Variants of a minibinder against endoribonuclease YbeY

An aspartate on a β-strand of the target, the ribosomal RNA processing enzyme YbeY, places a negative charge beside a nonpolar patch of phenylalanine, valine and methionine. An 89-residue minibinder is modelled against this surface. Every structure and binding outcome described here is computed, and none is measured.

Target sequence: MKHAIYFQNRQKVVSITPAIRALVRRAVAETLREEAFPHPAEISVSFVDSEEIHALNLSYRGKDKPTDVLSFPMAREEEAGDIDPGNGAVLLGDIVICAEKAISQAQEYGHSPEREFAFLAVHSTLHLLGYDHESAAEDEVYMNQTQEKILTKIGATRT

Starting binder: MTKELLEKLLESLMENKEKILEEVKEQNGIALSLLLKEKMEEFVKKNKDIVSKKELIKAFLIFAKEVKKRFRELAEEKYGIDFDNEDSN

The two are predicted to dock like this:
């Protein structure tokens, strides 16, 4: 199953290497496969700086602070999964990753930057699919377990 | 019928083509995505008594994908952006 994943790098503070892009692509695709999403999916992924993600977080979430990642689902997984696209990918939505925050979190947690970008990609894809660890405790446990499983499978381990 | 309503929405979006193209160039179409989600909610609300909510969402998601594809293609043509290779700099 071939997903359409569109990238845009909008910041110059952190080098977004081909290796990071390839790993993020694998992270998104493996999350969709692990969750058995029944159709090809279309997703955009943007790498931004702290100023830009702060502005997005304020404008669209009412939170006047930066964050590590934002997910903008077009429809919830339950609605999207019921939709037969006919002749193409289902539009799932958009992912925005703060590149600076990914680096600082990798340092804080003792991971490679590559692993942290992959983690944020898996995490945000689960959000696009309708999981919400802030409103449902069982989602938090499931998301944590599933994220680690996927990261191991794509070779983005802690070490 | 729902196709005709969506064609009118497309015409309205094309009236703002240059503003939308600038946003696609600047933000990978995120503002366009959020506009489309807002319009989907309006479309569903206005038409749910005629056609089921599921059918309305299906029709709109197909439409929104084609709108995003069209604006990406226009932005690639106008600005030389390659969204597949992250060369949108």
């Amino acid at each position: 199953m071939k997903h359409a994943i569109y990238f845009q790098n909008r910041q110059k503070v952190v080098s977004i290497t081909p290796a990071i892009r390839a790993l993020v692509r694998r992270a998104v695709a493996e999350t969709l496969r692990e969750e058995a999403f029944p159709h090809p999916a279309e997703i955009s992924v943007s790498f931004v700086d702290s100023e830009e993600i702060h502005a997005l977080n304020l404008s669209y979430r009412g939170k006047d602070k930066p964050t590590d990642v934002l997910s903008f689902p077009m429809a919830r997984e339950e609605e999207a999964g019921d939709i037969d696209p006919g002749n193409g990918a289902v539009l799932l939505g958009d992912i925005v990753i703060c590149a600076e925050k990914a680096i600082s979190q990798a340092q804080e947690y003792g991971h490679s930057p590559e692993r942290e970008f992959a983690f944020l990609a898996v995490h945000s894809t689960l959000h696009l699919l309708g999981y919400d660890h802030e409103s449902a405790a069982e989602d938090e446990v499931y998301m944590n377990q599933t994220q680690e499983k996927i990261l191991t499978k794509i070779g983005a381990t802690r070490t | 019928m729902t196709k005709e309503l969506l064609e009118k929405l497309l015409e309205s979006l094309m009236e703002n083509k240059e503003k939308i193209l600038e946003e696609v160039k600047e933000q990978n179409g995120i503002a366009l995505s959020l506009l489309l989600k807002e319009k989907m909610e309006e479309f569903v609300k206005k038409n749910k008594d005629i056609v089921s909510k599921k059918e309305l969402i299906k029709a709109f998601l197909i439409f929104a994908k084609e709108v995003k594809k069209r604006f990406r293609e226009l932005a690639e043509e106008k600005y030389g952006i390659d969204f597949d290779n992250e060369d949108s700099n």

The aspartate is target Asp94. The binder's second helix lies across it and the neighboring Phe72, Met74 and Val96, while the third helix reaches from target Glu79 and Ile83 to Tyr6 and Glu42. Each variant is compared with its parent, the best design so far.

Variant 1. Ile57→Lys makes computed binding go down. In the parent, this third-helix isoleucine rests against target Glu79. Lysine forms a salt bridge with the same glutamate, while binder Ile30 loses its contact with target Asp94. The ion pair may not repay the cost of drawing charged groups away from water. The starting design remains the parent.

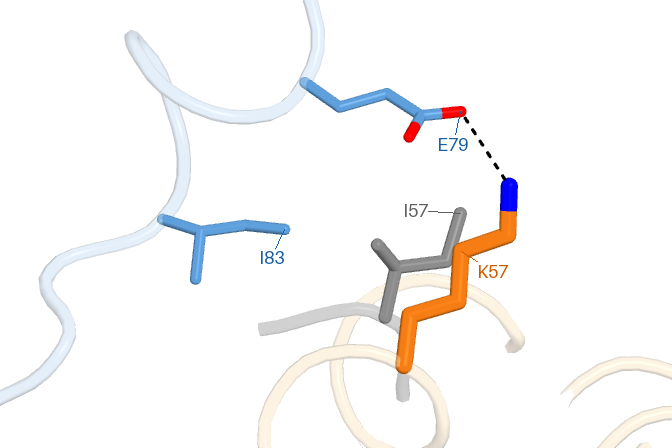
Ile57→Lys beside target Glu79 and Ile83, with the old side chain gray, the new one orange and target residues blue. These views use one predicted model apiece and draw its polar contacts as dashes; some don't hold up in repeat predictions, and the text doesn't count them.

Variant 2. With Ile30→Ser, predicted affinity falls sharply. Ile30, early in the second helix, sits against target Phe72, Asp94 and Val96, whereas the serine variant cannot be placed reliably on the target. A small hydroxyl side chain probably leaves this largely nonpolar patch unfilled. Ile30 stays.

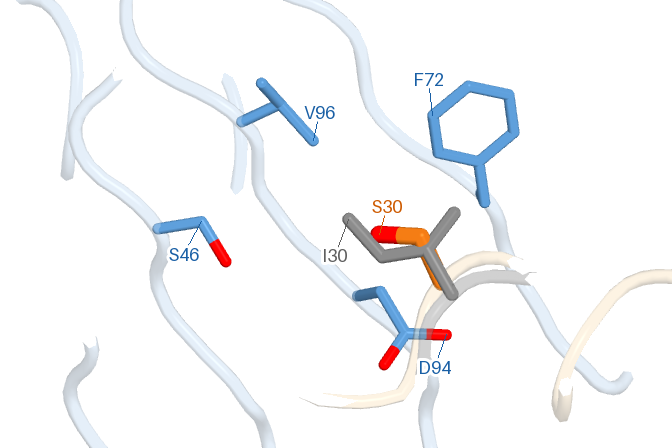
Ile30→Ser superimposed on the parent's pose, near target Phe72, Asp94 and Val96.

Variant 3. Lys53→Glu + Glu86→Asp is predicted to be strongly advantageous. On the third helix, Lys53 only grazes target Glu79, but Glu53 forms a salt bridge with target Arg76, despite the like charge of Glu79 nearby. In the binder's tail, Glu86 has no steady partner and Asp86 just brushes target Arg21. The backbone also settles differently: binder Gln27 gains hydrogen bonds to target Gln8 and Arg10, and Gly29 to Gln8, while binder Glu26 releases Arg10 and Ile30 leaves Asp94. The salt bridge is a plausible cause, though this variant alone cannot separate the mutations. Both are carried forward.

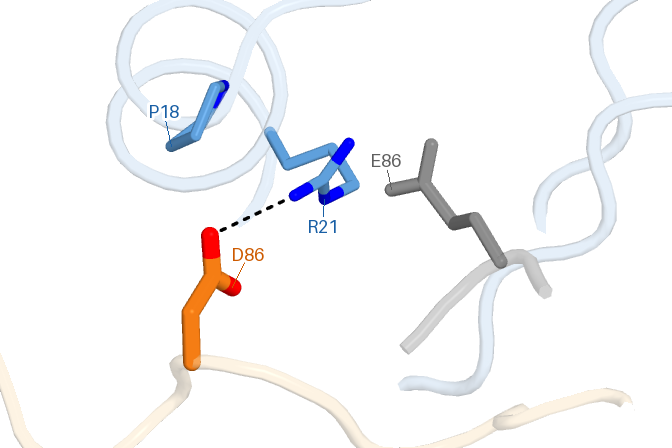
Glu86→Asp near target Pro18 and Arg21, with the earlier binder superimposed on the variant's pose.

Variant 4. For Ile57→Arg + Asp87→Ser, predicted affinity decreases. Ile57 lightly touches target Glu79 and Ile83 in this parent. Arginine pairs with Glu79 but also presses against the positive target Arg76, possibly causing repulsion beside the partner of binder Glu53. In the tail, Ser87 gives up a faint contact with target Arg25. The backbone hydrogen bonds of binder Gln27 and Gly29 also disappear. Neither mutation is kept.

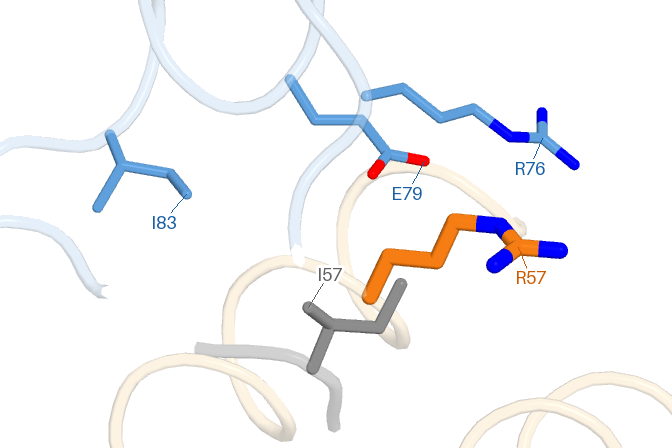
Ile57→Arg with target Arg76, Glu79 and Ile83.

Variant 5. Asn28→Asp + Ile57→Phe is predicted to be tolerated, with little change either way. In the loop before the second helix, Asn28 lies against target Arg10, and aspartate turns that contact into a salt bridge. Phe57 leans on target Arg76. Meanwhile, binder Lys37 loses its hydrogen bond to the backbone of target Met74, and binder Asp84 its salt bridge with target Arg25. Gains and losses may cancel, and the parent stands.

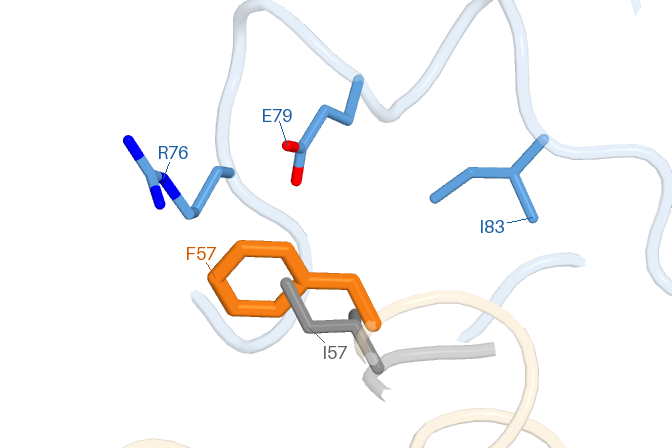
Ile57→Phe with target Arg76, Glu79 and Ile83.

Variant 6. Asp86→Glu leaves computed binding about level. A glancing contact with target Arg21 gives way to equally faint ones with target Lys2 and Arg25. Since this variant differs from the start only by Lys53→Glu, that mutation appears to account for the gain in variant 3. The parent keeps Asp86.

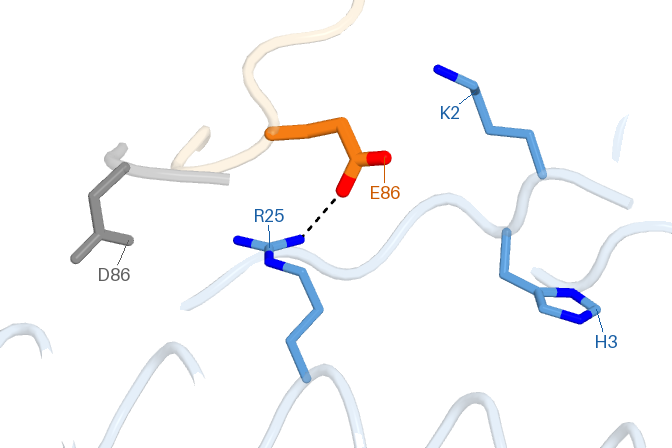
Asp86→Glu near target Lys2, His3 and Arg25, with the parent superimposed on the variant's pose.

Variant 7. Ser33→Asn is predicted to be very damaging. This second-helix serine donates a hydrogen bond to target Asp94. Asparagine still makes that bond and also presses against the aspartate, but binder Gln27 and Gly29 lose their backbone bonds to the target. The larger amide may displace the adjoining segment, and new tail contacts with target Tyr6 and Phe7 apparently do not compensate. Ser33 is retained.

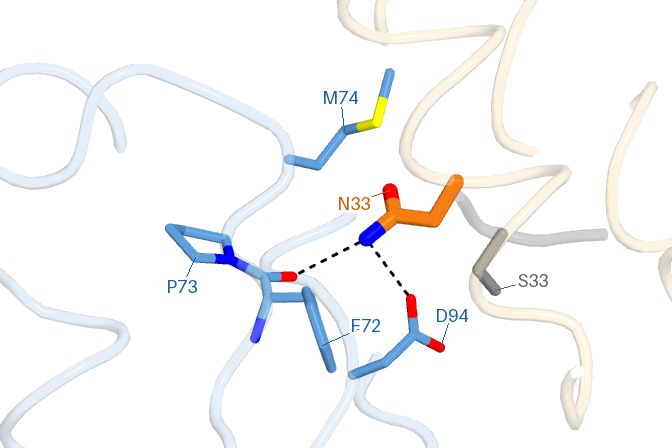
Ser33→Asn among target Phe72, Pro73, Met74 and Asp94.

Variant 8. With Asn28→Tyr + Ser33→Glu, computed binding goes down steeply. In the parent, Asn28 touches target Arg10 and Ser33 bonds to target Asp94; the variant yields no trustworthy arrangement of the complex. Glutamate would bring both bulk and negative charge toward Asp94, making it the likelier cause, although tyrosine may contribute. Both are dropped.

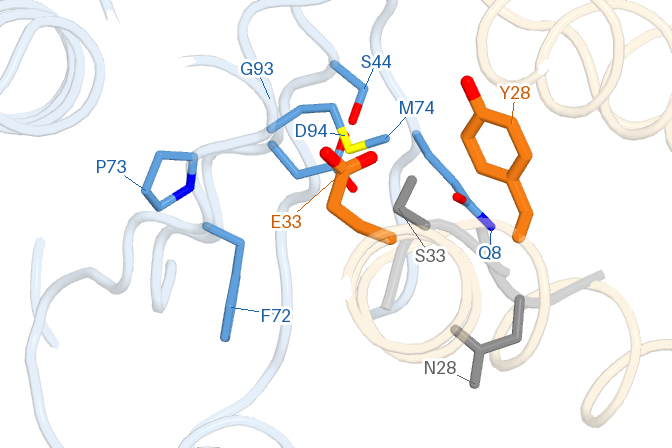
Asn28→Tyr + Ser33→Glu with target Gln8, Ser44, Phe72 and Asp94.

Variant 9. Ile57→Glu + Arg70→Glu brings a large fall in predicted affinity. Glu57 replaces light contacts with a negative charge next to target Glu79, while third-helix position 70 has no steady target contact in either form. Binder Ala31 and Leu32 gain contacts, but the backbone bonds of Gln27 and Gly29 are lost. Repulsion at position 57 is a reasonable inference, though an indirect effect from position 70 remains possible. The parent is unchanged.

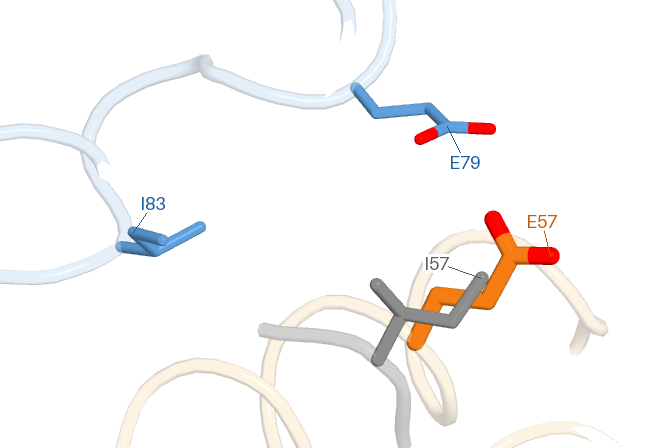
Ile57→Glu beside target Glu79 and Ile83.

Variant 10. After Met40→Val + Asp87→Gln, predicted affinity decreases greatly. In the parent, second-helix Met40 skims target Met74 and Ala75, and Asp87 skims target Arg25. The variant's placement is uncertain, and such faint contacts do not explain so large a loss. Branched valine may suit the helix poorly, but it is not tested alone. Neither mutation is adopted.

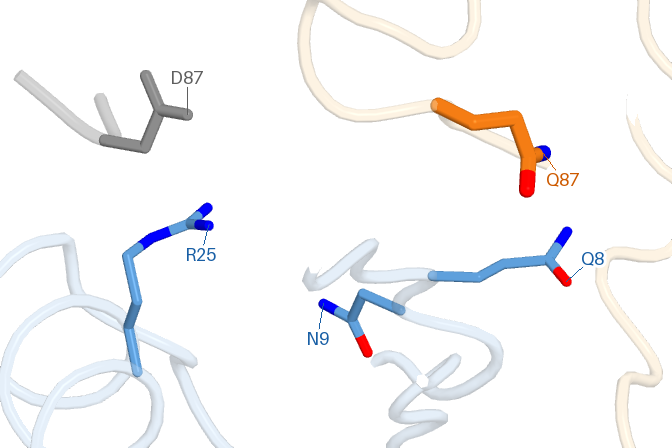
Asp87→Gln superimposed on the parent's pose, near target Gln8, Asn9 and Arg25.

Variant 11. Ile30→Asn is predicted to be severely damaging. Ile30 now nestles against target Arg10, Ser46, Leu56 and Val96, and with asparagine no dependable binding mode emerges. Asparagine is close to isoleucine in size, so this result and the serine result together suggest a need for nonpolar character. Isoleucine stays.

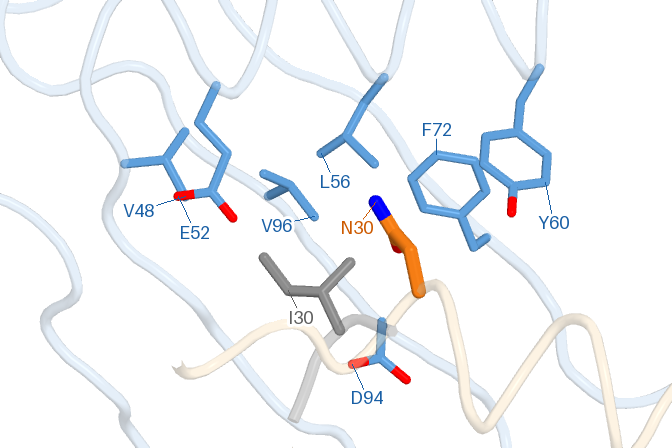
Ile30→Asn superimposed on the parent's pose, among target Leu56, Tyr60, Phe72 and Val96.

Variant 12. Leu36→Arg sends computed binding far down. Leu36, on the second helix, only just reaches target Met74, and the arginine variant has no well-defined position on the target. A long, charged side chain may fit badly beside the methionine or disturb the binder's own packing. The parent keeps leucine.

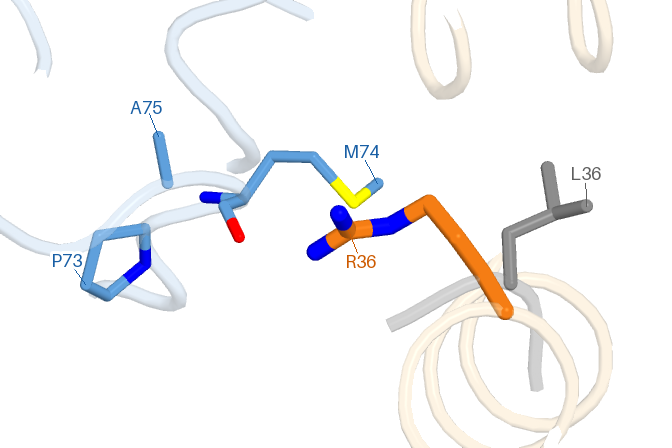
Leu36→Arg superimposed on the parent's pose, beside target Pro73, Met74 and Ala75.

Variant 13. For Leu36→Tyr + Lys37→His, predicted affinity falls heavily. Next to Leu36, the parent's Lys37 lies along target Met74 and donates hydrogen bonds to the backbone of Pro73 and Met74. The variant complex is too uncertain to show contacts. Histidine probably lacks lysine's reach, and tyrosine may crowd the site, but their effects cannot be separated. Both are discarded.

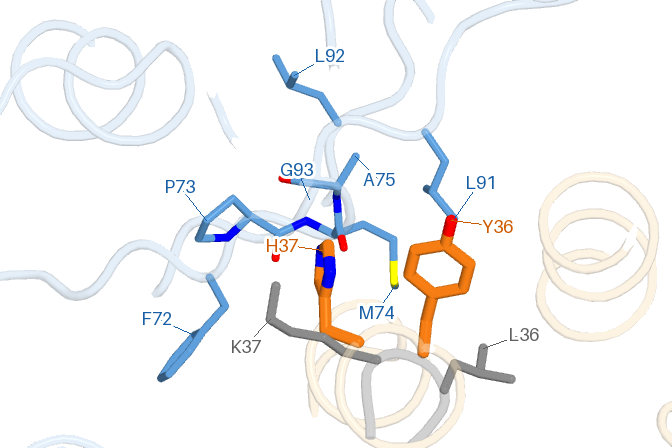
Leu36→Tyr + Lys37→His superimposed on the parent's pose, near target Pro73, Met74 and Leu91.

Variant 14. With Gly29→Gln, predicted affinity rises. At the start of the second helix, glycine offers only a backbone hydrogen bond to target Gln8. Glutamine keeps it, lies against target Gln8 and Ser44, and hydrogen-bonds to Ser46 and the backbone of Tyr6 and Val45. Its amide, both donor and acceptor, seems well matched to these polar strands. Binder Leu36 also settles onto target Met74. Together these apparently outweigh the lost contacts of binder Gln27 and Ile30 with target Arg10, and the lost salt bridge from binder Lys68 to target Asp94. This variant becomes the parent.

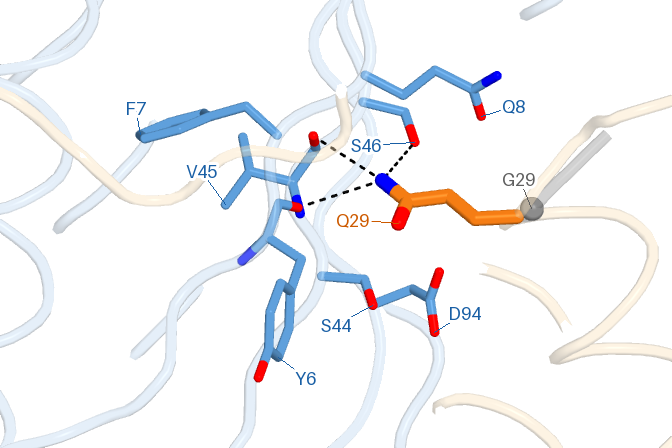
Gly29→Gln with target Tyr6, Gln8, Ser44, Val45 and Ser46.

Variant 15. Gln29→Ser makes predicted affinity decrease. Serine keeps the backbone bond to target Gln8 and adds a side-chain bond to it, but no longer reaches target Tyr6, Ser44, Val45 or Ser46. Binder Gln27 and Ile30 regain target Arg10, while binder Leu61 leaves target Leu91. Length seems to matter here as well as polarity, and Gln29 is kept.

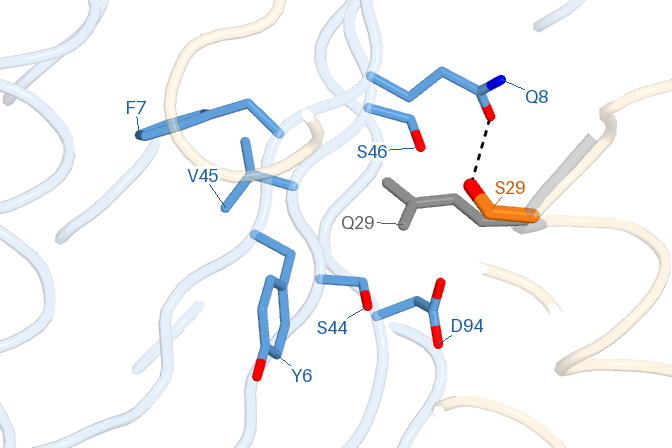
Gln29→Ser with target Tyr6, Gln8, Ser44, Val45 and Ser46.

The best design overall is variant 14, which carries Gly29→Gln + Lys53→Glu + Glu86→Asp. Its predicted affinity is far above that of the start.

Final binder: MTKELLEKLLESLMENKEKILEEVKEQNQIALSLLLKEKMEEFVKKNKDIVSEKELIKAFLIFAKEVKKRFRELAEEKYGIDFDNDDSN

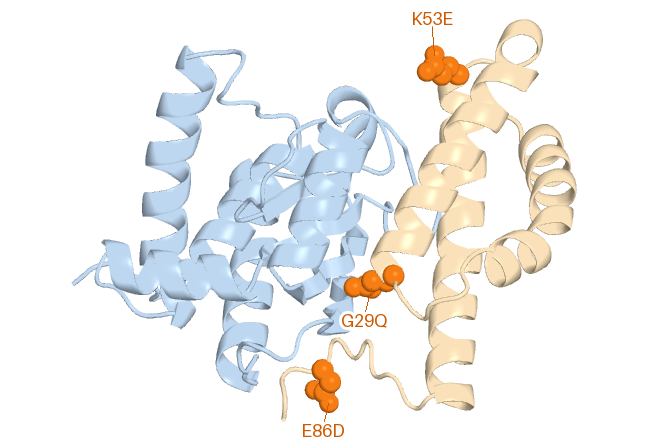
The final complex, with the target pale blue, the binder pale orange and side chains that differ from the start as orange spheres.

Against YbeY, the predictions favor a closely fitted second helix. It has a long, neutral polar side chain at binder position 29 to reach the target's strands, a nonpolar one at 30 against target Leu56 and Val96, and a small hydrogen-bond donor at 33 for target Asp94. Binder Leu36, Lys37 and Met40 are best retained near target Met74, although the last two are changed only alongside other mutations. On the third helix, the predictions favor an acidic residue at 53 facing target Arg76 and a nonpolar one at 57. Binder Leu34, Leu61, Lys65, Arg72 and Phe83 also support the modelled interface but are untested, and position 86 accepts either acidic residue. The changes to avoid are polar residues at 30, larger ones at 33, arginine at 36 and, it appears, charge of either sign at 57, even when it forms a salt bridge.